# Side-chain swaps in a minibinder against an AIG2-like protein

The binder covered a patch of its target assembled from short stretches of helix, strand and loop. Tyrosines and a tryptophan lay near an exposed arginine on one side, a proline and a leucine sat beside a histidine on another, and acidic side chains ran between them. The target was a gamma-glutamylcyclotransferase AIG2-like domain-containing protein from Leptolyngbyaceae, and the sequence used may be just one domain of it. Nothing here was measured: every structure and every effect on binding is a prediction.

Target: MNPFDINIFVYGTLKPGYAAYDRLCAGQTIAEIPAIMPGYLYHLPLGYPAIALEACLETQLDRSPLNQSQPKTTVPKSCVQGYCLTFRDPRILDKLDEYEKHDWEDLLQVCPDHPQGNDYSRVQEKIYTPSGQLFGPAWVYAMTLEQIDRLQGRLIHSGTW

Starting binder, 63 residues: SFEPEVLEANERLYEENRDLFEAVRSEEDIQKLVFIFSDELGKDKEVFREFRKFARKVRKELQ

Modelled complex:
Amino acid sequence: MNPFDINIFVYGTLKPGYAAYDRLCAGQTIAEIPAIMPGYLYHLPLGYPAIALEACLETQLDRSPLNQSQPKTTVPKSCVQGYCLTFRDPRILDKLDEYEKHDWEDLLQVCPDHPQGNDYSRVQEKIYTPSGQLFGPAWVYAMTLEQIDRLQGRLIHSGTW
Amino acid sequence: SFEPEVLEANERLYEENRDLFEAVRSEEDIQKLVFIFSDELGKDKEVFREFRKFARKVRKELQ
């Protein structure tokens, strides 16, 4: 494994088989494998999804990491299903960062009362094979729960978009 | 550039689904059209955005 390879976990419009993958990713990947990661998948009224990271929810609950008596009424574990795309050229990150930006004029039409700055953040997270084995770190385009709420996101219980 | 192909596809969707477009009254209705046509639009973020612009233009022209 080349330590300079770039892994990107995709779970929405950039998945293999979709038009944006063909336009932005096809011919540049050196691997495309099914993968999963912890997190909560939301549908946005914009027509595409956003993941909220399990780490944010675990941090809220993880003030006592040895607390085995946590209530069963807490948020259930959730996994998001997608793909790990592996690239050799780091310029893919600039290209995908641009693709993931909201068009502000369009955003104001969809959500007229929302504040500015509701773009995805690109963060590094652990991803797993479908069998649950740690694959490694990957970049993920994610949102906070506050951002998803501002965009009126709805939970996708299946974890697949 | 995908823009000419996107415009042609939008016109085709309009021509084939005039009743749905003519029923649009609000941005929420346009969001419903995006959901209805998600597969035909290729589940593509930029194509969804261009489709919403197109649907808003059609709504203004029909008013």
């Amino acid at each position: 494994m080349n330590p300079f390879d770039i892994n990107i976990f995709v779970y929405g419009t950039l998945k293999p088989g979709y038009a944006a993958y063909d336009r932005l990713c096809a011919g540049q990947t050196i691997a495309e494998i099914p993968a999963i990661m912890p997190g909560y998948l939301y549908h946005l009224p914009l027509g595409y999804p956003a993941i909220a990271l399990e780490a944010c929810l675990e941090t809220q609950l993880d003030r006592s990491p040895l607390n085995q008596s946590q209530p069963k009424t807490t948020v259930p574990k959730s996994c998001v299903q997608g793909y790990c795309l592996t690239f050799r050229d780091p310029r893919i990150l600039d290209k995908l960062d641009e693709y993931e930006k909201h068009d502000w004029e369009d955003l104001l039409q969809v959500c007229p009362d929302h504040p500015q700055g509701n773009d995805y953040s690109r963060v590094q997270e652990k991803i797993y094979t479908p069998s649950g084995q740690l694959f490694g770190p990957a970049w993920v385009y994610a949102m906070t729960l506050e951002q998803i709420d501002r965009l009126q996101g709805r939970l996708i219980h299946s974890g697949t978009w | 550039s995908f823009e000419p192909e996107v415009l042609e596809a939008n016109e085709r969707l309009y021509e084939e689904n005039r009743d749905l477009f003519e029923a649009v009254r609000s941005e929420e209705d346009i969001q419903k059209l995006v959901f209805i046509f998600s597969d035909e639009l290729g589940k593509d973020k930029e194509v969804f955005r261009e489709f919403r612009k197109f649907a808003r233009k059609v709504r203004k022209e029909l008013q």

The binder's fourth helix and the loop before it supplied most of the starting interface, with small contributions from the first and third helices. A script chose the swaps, all in the binder. Each trial was built on the current lead, meaning the best design so far, and compared with it.

## Trial 1: Glu27 to Arg and Arg56 to Asp

With Glu27 changed to Arg and Arg56 to Asp, the design was expected to be a weaker binder. Glu27, in the third helix, and Arg56, in the fourth, had both rested against the target's Gln109, and Arg56 had formed a salt bridge with the target's Asp106. The variant could not be placed on the target with confidence. An aspartate at 56 would face another carboxylate, a plausible source of repulsion, although the charge reversal at 27 may also have mattered.

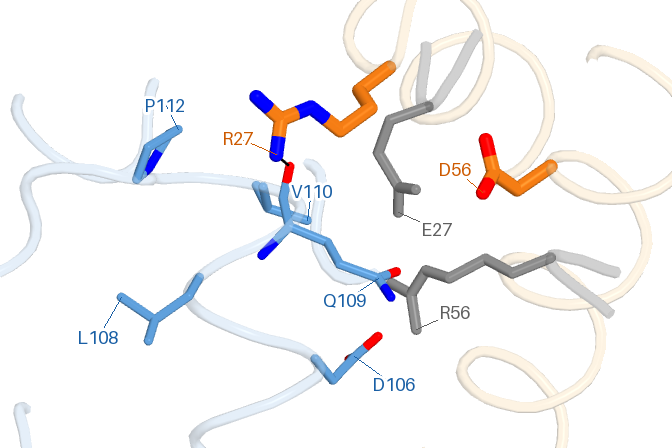
Glu27 to Arg and Arg56 to Asp near the target's Asp106, Gln109 and Val110, with old side chains in gray, new ones in orange and target residues in blue. Dashes in these pictures mark polar contacts in a single prediction; some don't hold up in repeat predictions, and the text doesn't count them.

## Trial 2: Lys43 to Glu and Lys45 to Arg

Swapping Lys43 to Glu and Lys45 to Arg gave what was predicted to be a weaker binder. Lys43, in the loop, had lain against the target's Tyr18 and Trp161. Lys45, early in the fourth helix, had nestled among the target's Tyr48, Tyr99 and Glu100, bonding to both the carboxylate and the backbone of that glutamate. No reliable binding mode emerged. Glutamate is a poor partner for aromatic faces, and arginine's broad tip may not fit where a lysine did.

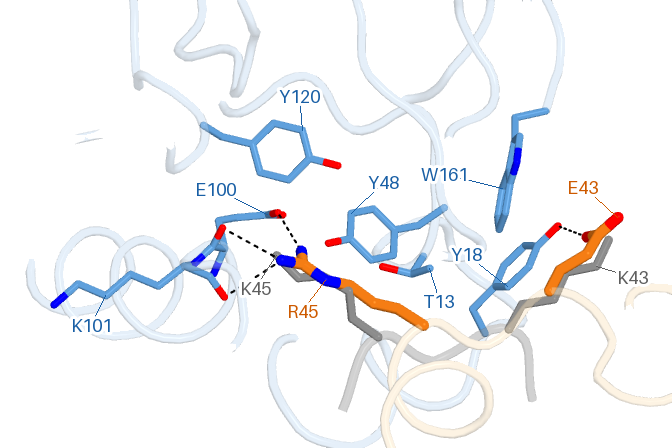
Lys43 to Glu and Lys45 to Arg, with the target's Tyr18, Tyr48, Glu100 and Trp161.

## Trial 3: Phe35 to Asp and Arg49 to Thr

The variant with Phe35 changed to Asp and Arg49 to Thr was expected to be a much stronger binder. Phe35, in the third helix, had made no consistent contact, whereas Asp35 hydrogen-bonded to the target's His43. In the fourth helix, Thr49 packed against the target's Asp103 and Asp106 as Arg49 had. The binder's Lys45 also traded its bonds to the target's Glu100 for a hydrogen bond to Tyr48.

Arg49 had formed no salt bridge despite its acidic neighbours, so a compact threonine may have done the same job with less crowding. The gain could not be divided between the swaps, and both were carried forward in the current lead.

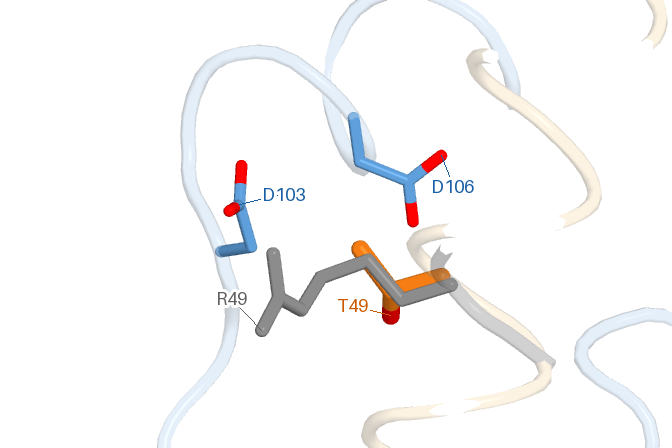
Arg49 to Thr beside the target's Asp103 and Asp106.

## Trial 4: Lys45 to His and Arg52 to Tyr

A much weaker binder was predicted when Lys45 went to His and Arg52 to Tyr. Lys45 had reached in to bond with the target's Tyr48. Arg52, in the fourth helix, had packed on the target's Leu46, hydrogen-bonded to its backbone and paired with Asp106. The variant's position on the target was uncertain. Both swaps replaced a flexible cation with a rigid, largely neutral ring that was unlikely to reach the same partners.

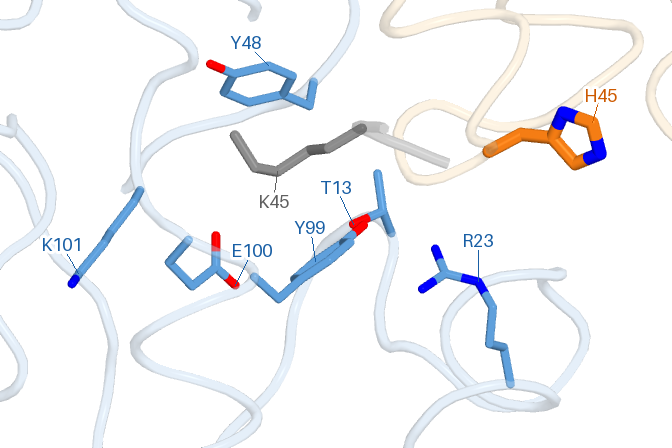
Lys45 to His, overlaid on the earlier design's pose, with the target's Tyr48, Tyr99 and Glu100.

## Trial 5: Gln31 to His and Arg56 to Asp

Gln31 to His together with Arg56 to Asp was expected to make a far weaker binder. Gln31, in the third helix, had leaned on the target's Pro45, while Arg56 had paired with the target's Asp106. No dependable complex was found. Asp56 had now appeared in two unfavourable pairs, which strengthened the suspicion of charge repulsion but left the effect of His31 unknown.

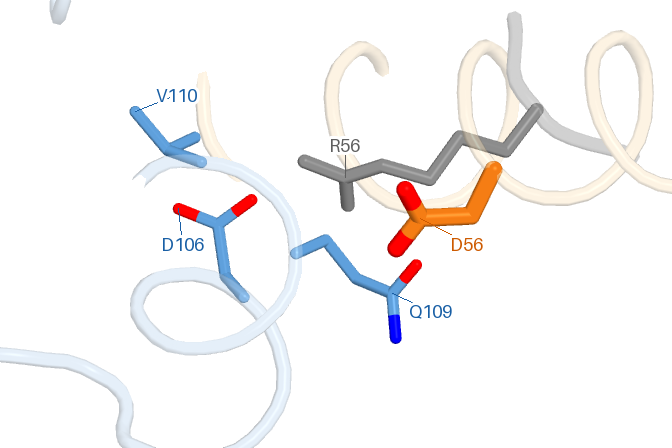
Arg56 to Asp, overlaid on the earlier design's pose, near the target's Asp106, Gln109 and Val110.

## Trial 6: Asp35 to Trp and Asp44 to Glu

Changing Asp35 to Trp and Asp44 to Glu left the design a much weaker binder by prediction. Asp35 had bonded to the target's His43, and Asp44, in the loop, had formed a salt bridge with the target's Arg23. The variant had no well-defined placement. Tryptophan put a bulky ring at a small polar contact, while glutamate kept the charge at 44 but added a methylene that may have misplaced it.

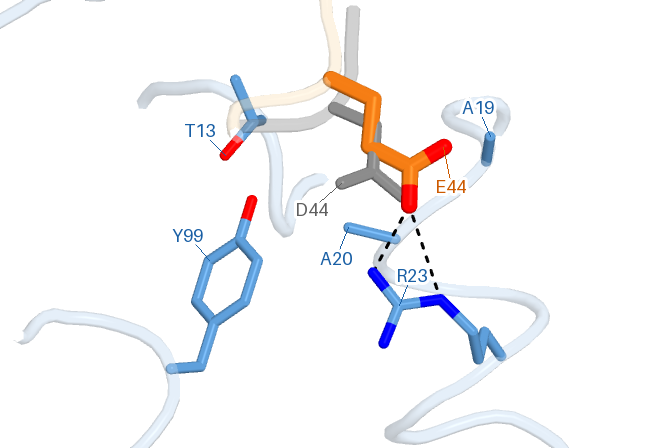
Asp44 to Glu near the target's Ala19, Ala20 and Arg23.

## Trial 7: Glu46 to Asn and Arg52 to Ile

With Glu46 swapped to Asn and Arg52 to Ile, the expectation was a far weaker binder. Glu46, in the fourth helix, had paired with the target's Arg23 and packed on its Tyr99, while Arg52 had linked the target's Leu46 and Asp106. The modelled binding arrangement became unreliable. Neither replacement could form a salt bridge, and isoleucine, though a reasonable neighbour for leucine, had no side-chain donor for the backbone.

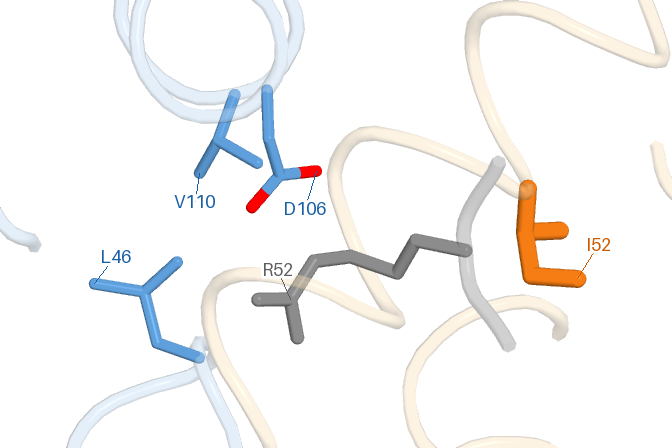
Arg52 to Ile, overlaid on the earlier design's pose, with the target's Leu46, Asp106 and Val110.

## Trial 8: Thr49 to Trp and Arg52 to Lys

The design carrying Thr49 to Trp and Arg52 to Lys was predicted to be a much weaker binder. Thr49 had sat against the target's Asp103 and Asp106, one helical turn from Arg52. No trustworthy pose remained. A large indole may have crowded the aspartates. Lysine kept the charge at 52, but lacked the guanidinium group that can bond to a backbone carbonyl and a carboxylate at once.

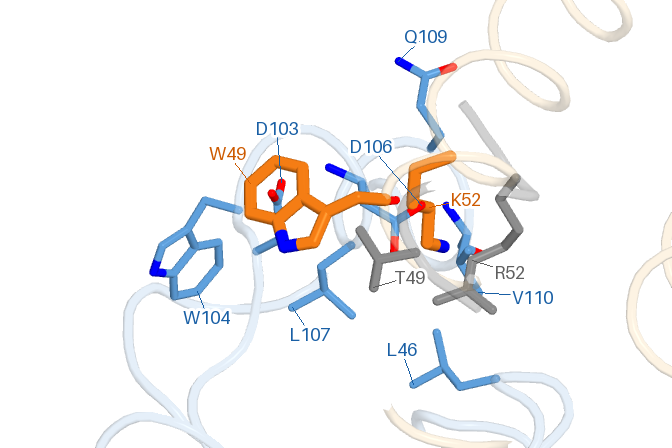
Thr49 to Trp and Arg52 to Lys, overlaid on the earlier design's pose, near the target's Leu46, Asp103 and Asp106.

## Trial 9: Gly42 to His and Lys43 to Arg

After Gly42 went to His and Lys43 to Arg, the design was expected to bind about as well as the current lead. Gly42, in the loop, had only grazed the target's Ala19, and His42 merely brushed Tyr18 as well. Arg43 packed on the target's Tyr18 and Trp161 just as lysine had, consistent with either long cation suiting these rings. The backbone of the binder's Lys45 lost its hydrogen bond to the target's Tyr99. Neither swap was kept.

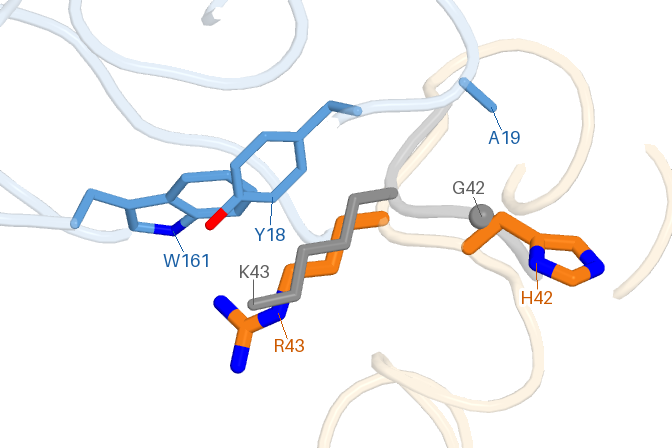
Gly42 to His and Lys43 to Arg beside the target's Tyr18, Ala19 and Trp161.

## Trial 10: Lys45 to Ser and Arg56 to Thr

Lys45 to Ser, paired with Arg56 to Thr, produced what was expected to be a far weaker binder. Lys45 had filled the space among the target's Tyr48, Tyr99 and Glu100, and Arg56 had reached its Asp106 and Gln109. The variant could not be docked convincingly. These short, neutral side chains probably gave up both packing and attraction to the acidic surface.

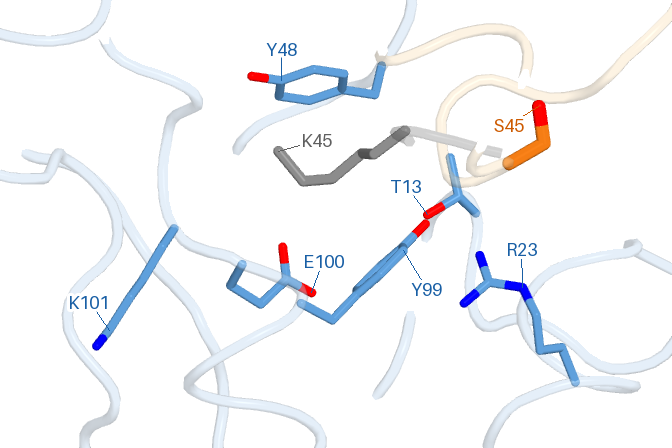
Lys45 to Ser, overlaid on the earlier design's pose, with the target's Tyr48, Tyr99 and Glu100.

## Trial 11: Glu27 to Arg and Gln31 to Glu

The prediction for Glu27 to Arg with Gln31 to Glu was a much weaker binder. In the current lead, Glu27 lay against the target's Gln109 and Val110, and Gln31 against its Pro45. The variant's binding mode was unresolved. A charge beside a nonpolar proline may have been costly, but these simple packing contacts did not explain so large a loss.

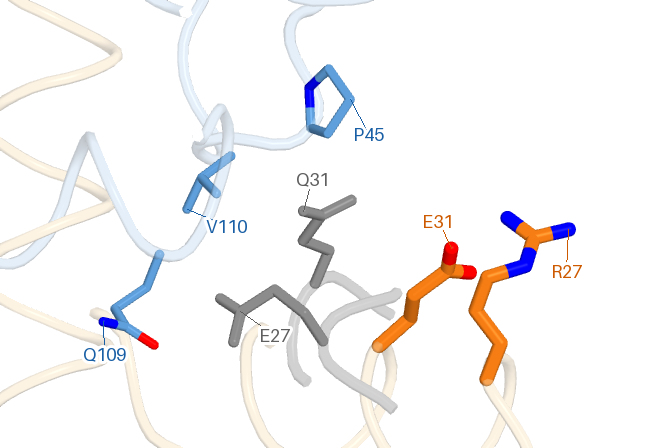
Glu27 to Arg and Gln31 to Glu, overlaid on the earlier design's pose, near the target's Pro45, Gln109 and Val110.

## Trial 12: Glu27 to Arg and Asp44 to Gly

When Glu27 became Arg and Asp44 became Gly, the design was expected to be a far weaker binder. Glycine removed the carboxylate that had paired with the target's Arg23 and probably loosened the loop. No credible complex was obtained. Arg27, replacing a residue that had packed on the target's Gln109 and Val110, had now featured in three unfavourable pairs, though never alone.

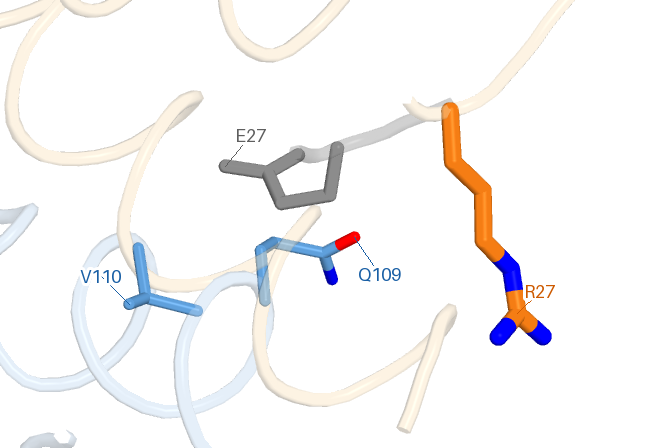
Glu27 to Arg, overlaid on the earlier design's pose, beside the target's Gln109 and Val110.

## Trial 13: Arg52 to Gln and Arg56 to Trp

Swapping Arg52 to Gln and Arg56 to Trp yielded a much weaker predicted binder. The arginines had converged on the target's Asp106 from successive turns of the fourth helix. Without them, the binder's placement was doubtful. Glutamine could still donate hydrogen bonds and tryptophan could still pack, but neither offered that aspartate a countercharge.

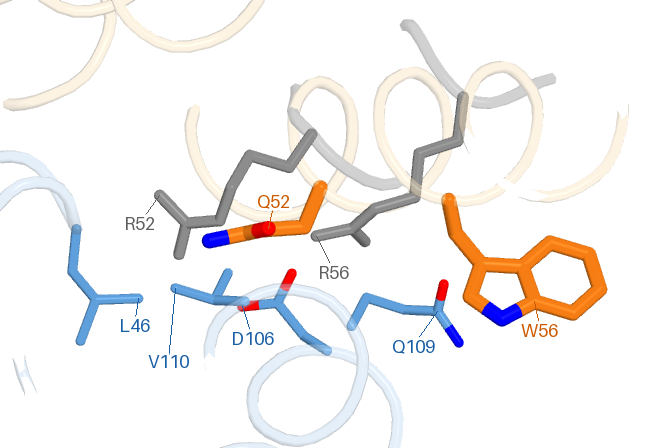
Arg52 to Gln and Arg56 to Trp, overlaid on the earlier design's pose, with the target's Leu46, Asp106 and Gln109.

## Trial 14: Lys43 to Met and Phe48 to His

A far weaker binder was expected from Lys43 to Met combined with Phe48 to His. Lys43 had lain along the target's Tyr18 and Trp161, and Phe48, in the fourth helix, had covered the target's Gly47. No secure pose was found. Methionine kept much of lysine's length but lost any cation attraction to the rings, while the smaller, more polar histidine may have covered the glycine's exposed backbone less well.

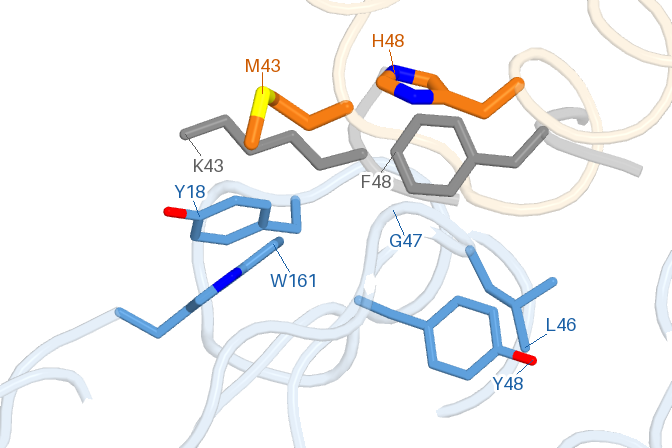
Lys43 to Met and Phe48 to His near the target's Tyr18, Gly47 and Trp161.

## Trial 15: Gln31 to Arg and Glu46 to Gln

With Gln31 changed to Arg and Glu46 to Gln, the design was expected to be a weaker binder. Arg31 still packed on the target's Pro45, and Gln46 on its Tyr99, but the salt bridge from position 46 to the target's Arg23 became a neutral hydrogen bond. The binder's Lys45 switched from bonding with the target's Tyr48 back to Glu100. The lost charge pair was a likely cause, though Arg31 could have contributed.

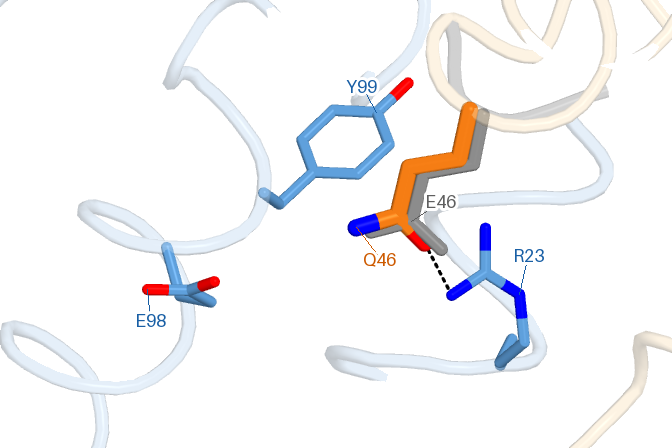
Glu46 to Gln beside the target's Arg23, Glu98 and Tyr99.

## Trial 16: Gln31 to Leu and Lys43 to Arg

Gln31 to Leu together with Lys43 to Arg was expected to make a stronger binder. Leu31 kept the contact with the target's Pro45 and extended it to Val110, while Arg43 stayed against the target's Tyr18 and Trp161. The binder's Lys45 exchanged its hydrogen bond to the target's Tyr48 for one to the backbone of Lys101, and the binder's Asp35 lost its bond to the target's His43.

Leucine suited those nonpolar neighbours, and Arg43 had brought no net gain alongside His42, so Leu31 seemed the likelier contributor, although it was never tested alone. Both swaps entered the current lead.

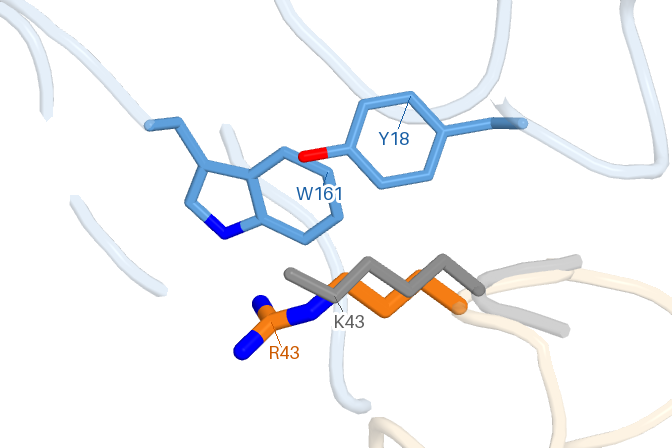
Lys43 to Arg against the target's Tyr18 and Trp161.

## Trial 17: Pro4 to Glu and Asp35 to Gln

For Pro4 to Glu with Asp35 to Gln, the prediction was a stronger binder. Position 4, in the first helix, made no lasting target contact with either side chain. Asp35 had by now only skimmed the target's His43, whereas Gln35 hydrogen-bonded to it and to the backbone of Pro45. Elsewhere, the binder's Phe2 settled against the target's Arg23, and Lys45 gained a hydrogen bond to the backbone of the target's Tyr99.

Glutamine's extra reach, and an amide able both to donate and to accept, offered a plausible explanation, though Glu4 may have helped indirectly through the first helix. Both swaps were kept.

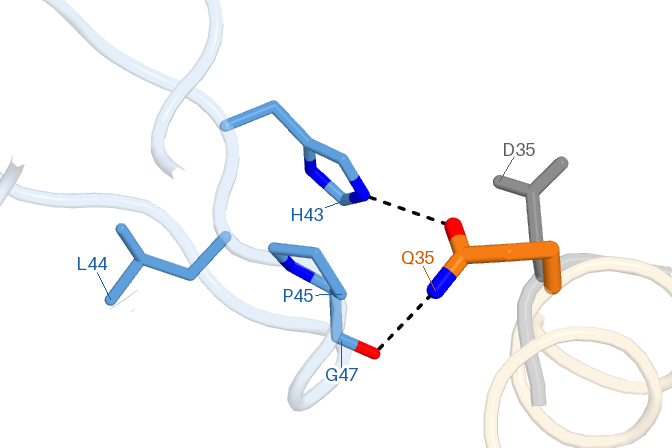
Asp35 to Gln near the target's His43, Leu44, Pro45 and Gly47.

## The resulting design

The design from trial 17 was the best overall. It had a confidently modelled interface and was expected to be a much stronger binder than the start, from which it differed by Pro4 to Glu, Gln31 to Leu, Phe35 to Gln, Lys43 to Arg and Arg49 to Thr.

Final binder: SFEEEVLEANERLYEENRDLFEAVRSEEDILKLVQIFSDELGRDKEVFTEFRKFARKVRKELQ

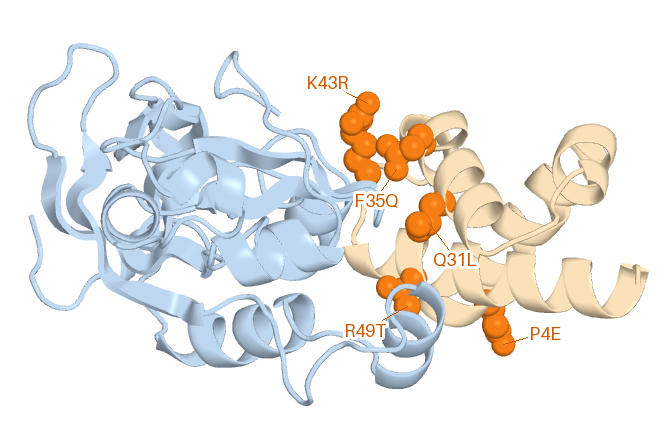
The whole final complex, with the target in pale blue, the binder in pale orange and side chains that differ from the start as orange spheres.

## What this target wants from a binder

Because swaps came in pairs, the preferences at individual positions remained inferences. The predictions favoured a fourth helix presenting long cations: Arg52 and Arg56 toward the target's Asp106, Lys53 (never varied) toward its Asp103, and Lys45 among its Tyr48, Tyr99 and Glu100. On the same helix, they favoured a compact Thr49 against the target's aspartates and an aromatic Phe48 over its Gly47. The binder's Glu50 lay close to the like-charged Asp103 of the target, an untested possible liability.

Around the loop, the predictions favoured the binder's Asp44 and Glu46 as acidic partners for the target's Arg23, and lysine or arginine at 43 against the target's Tyr18 and Trp161. On the third helix, they favoured keeping Glu27, with a nonpolar leucine at 31 for the target's Pro45 and Val110 and a polar glutamine at 35 for its His43 and nearby backbone.

The changes to avoid, by these predictions, were removing or reversing the charges in those pairings, putting arginine at 27, and placing tryptophan at 35 or 49. Even charge-preserving swaps at 44, 45 and 52 appeared only in designs expected to be weaker binders, suggesting that side-chain length and shape mattered there as well as charge.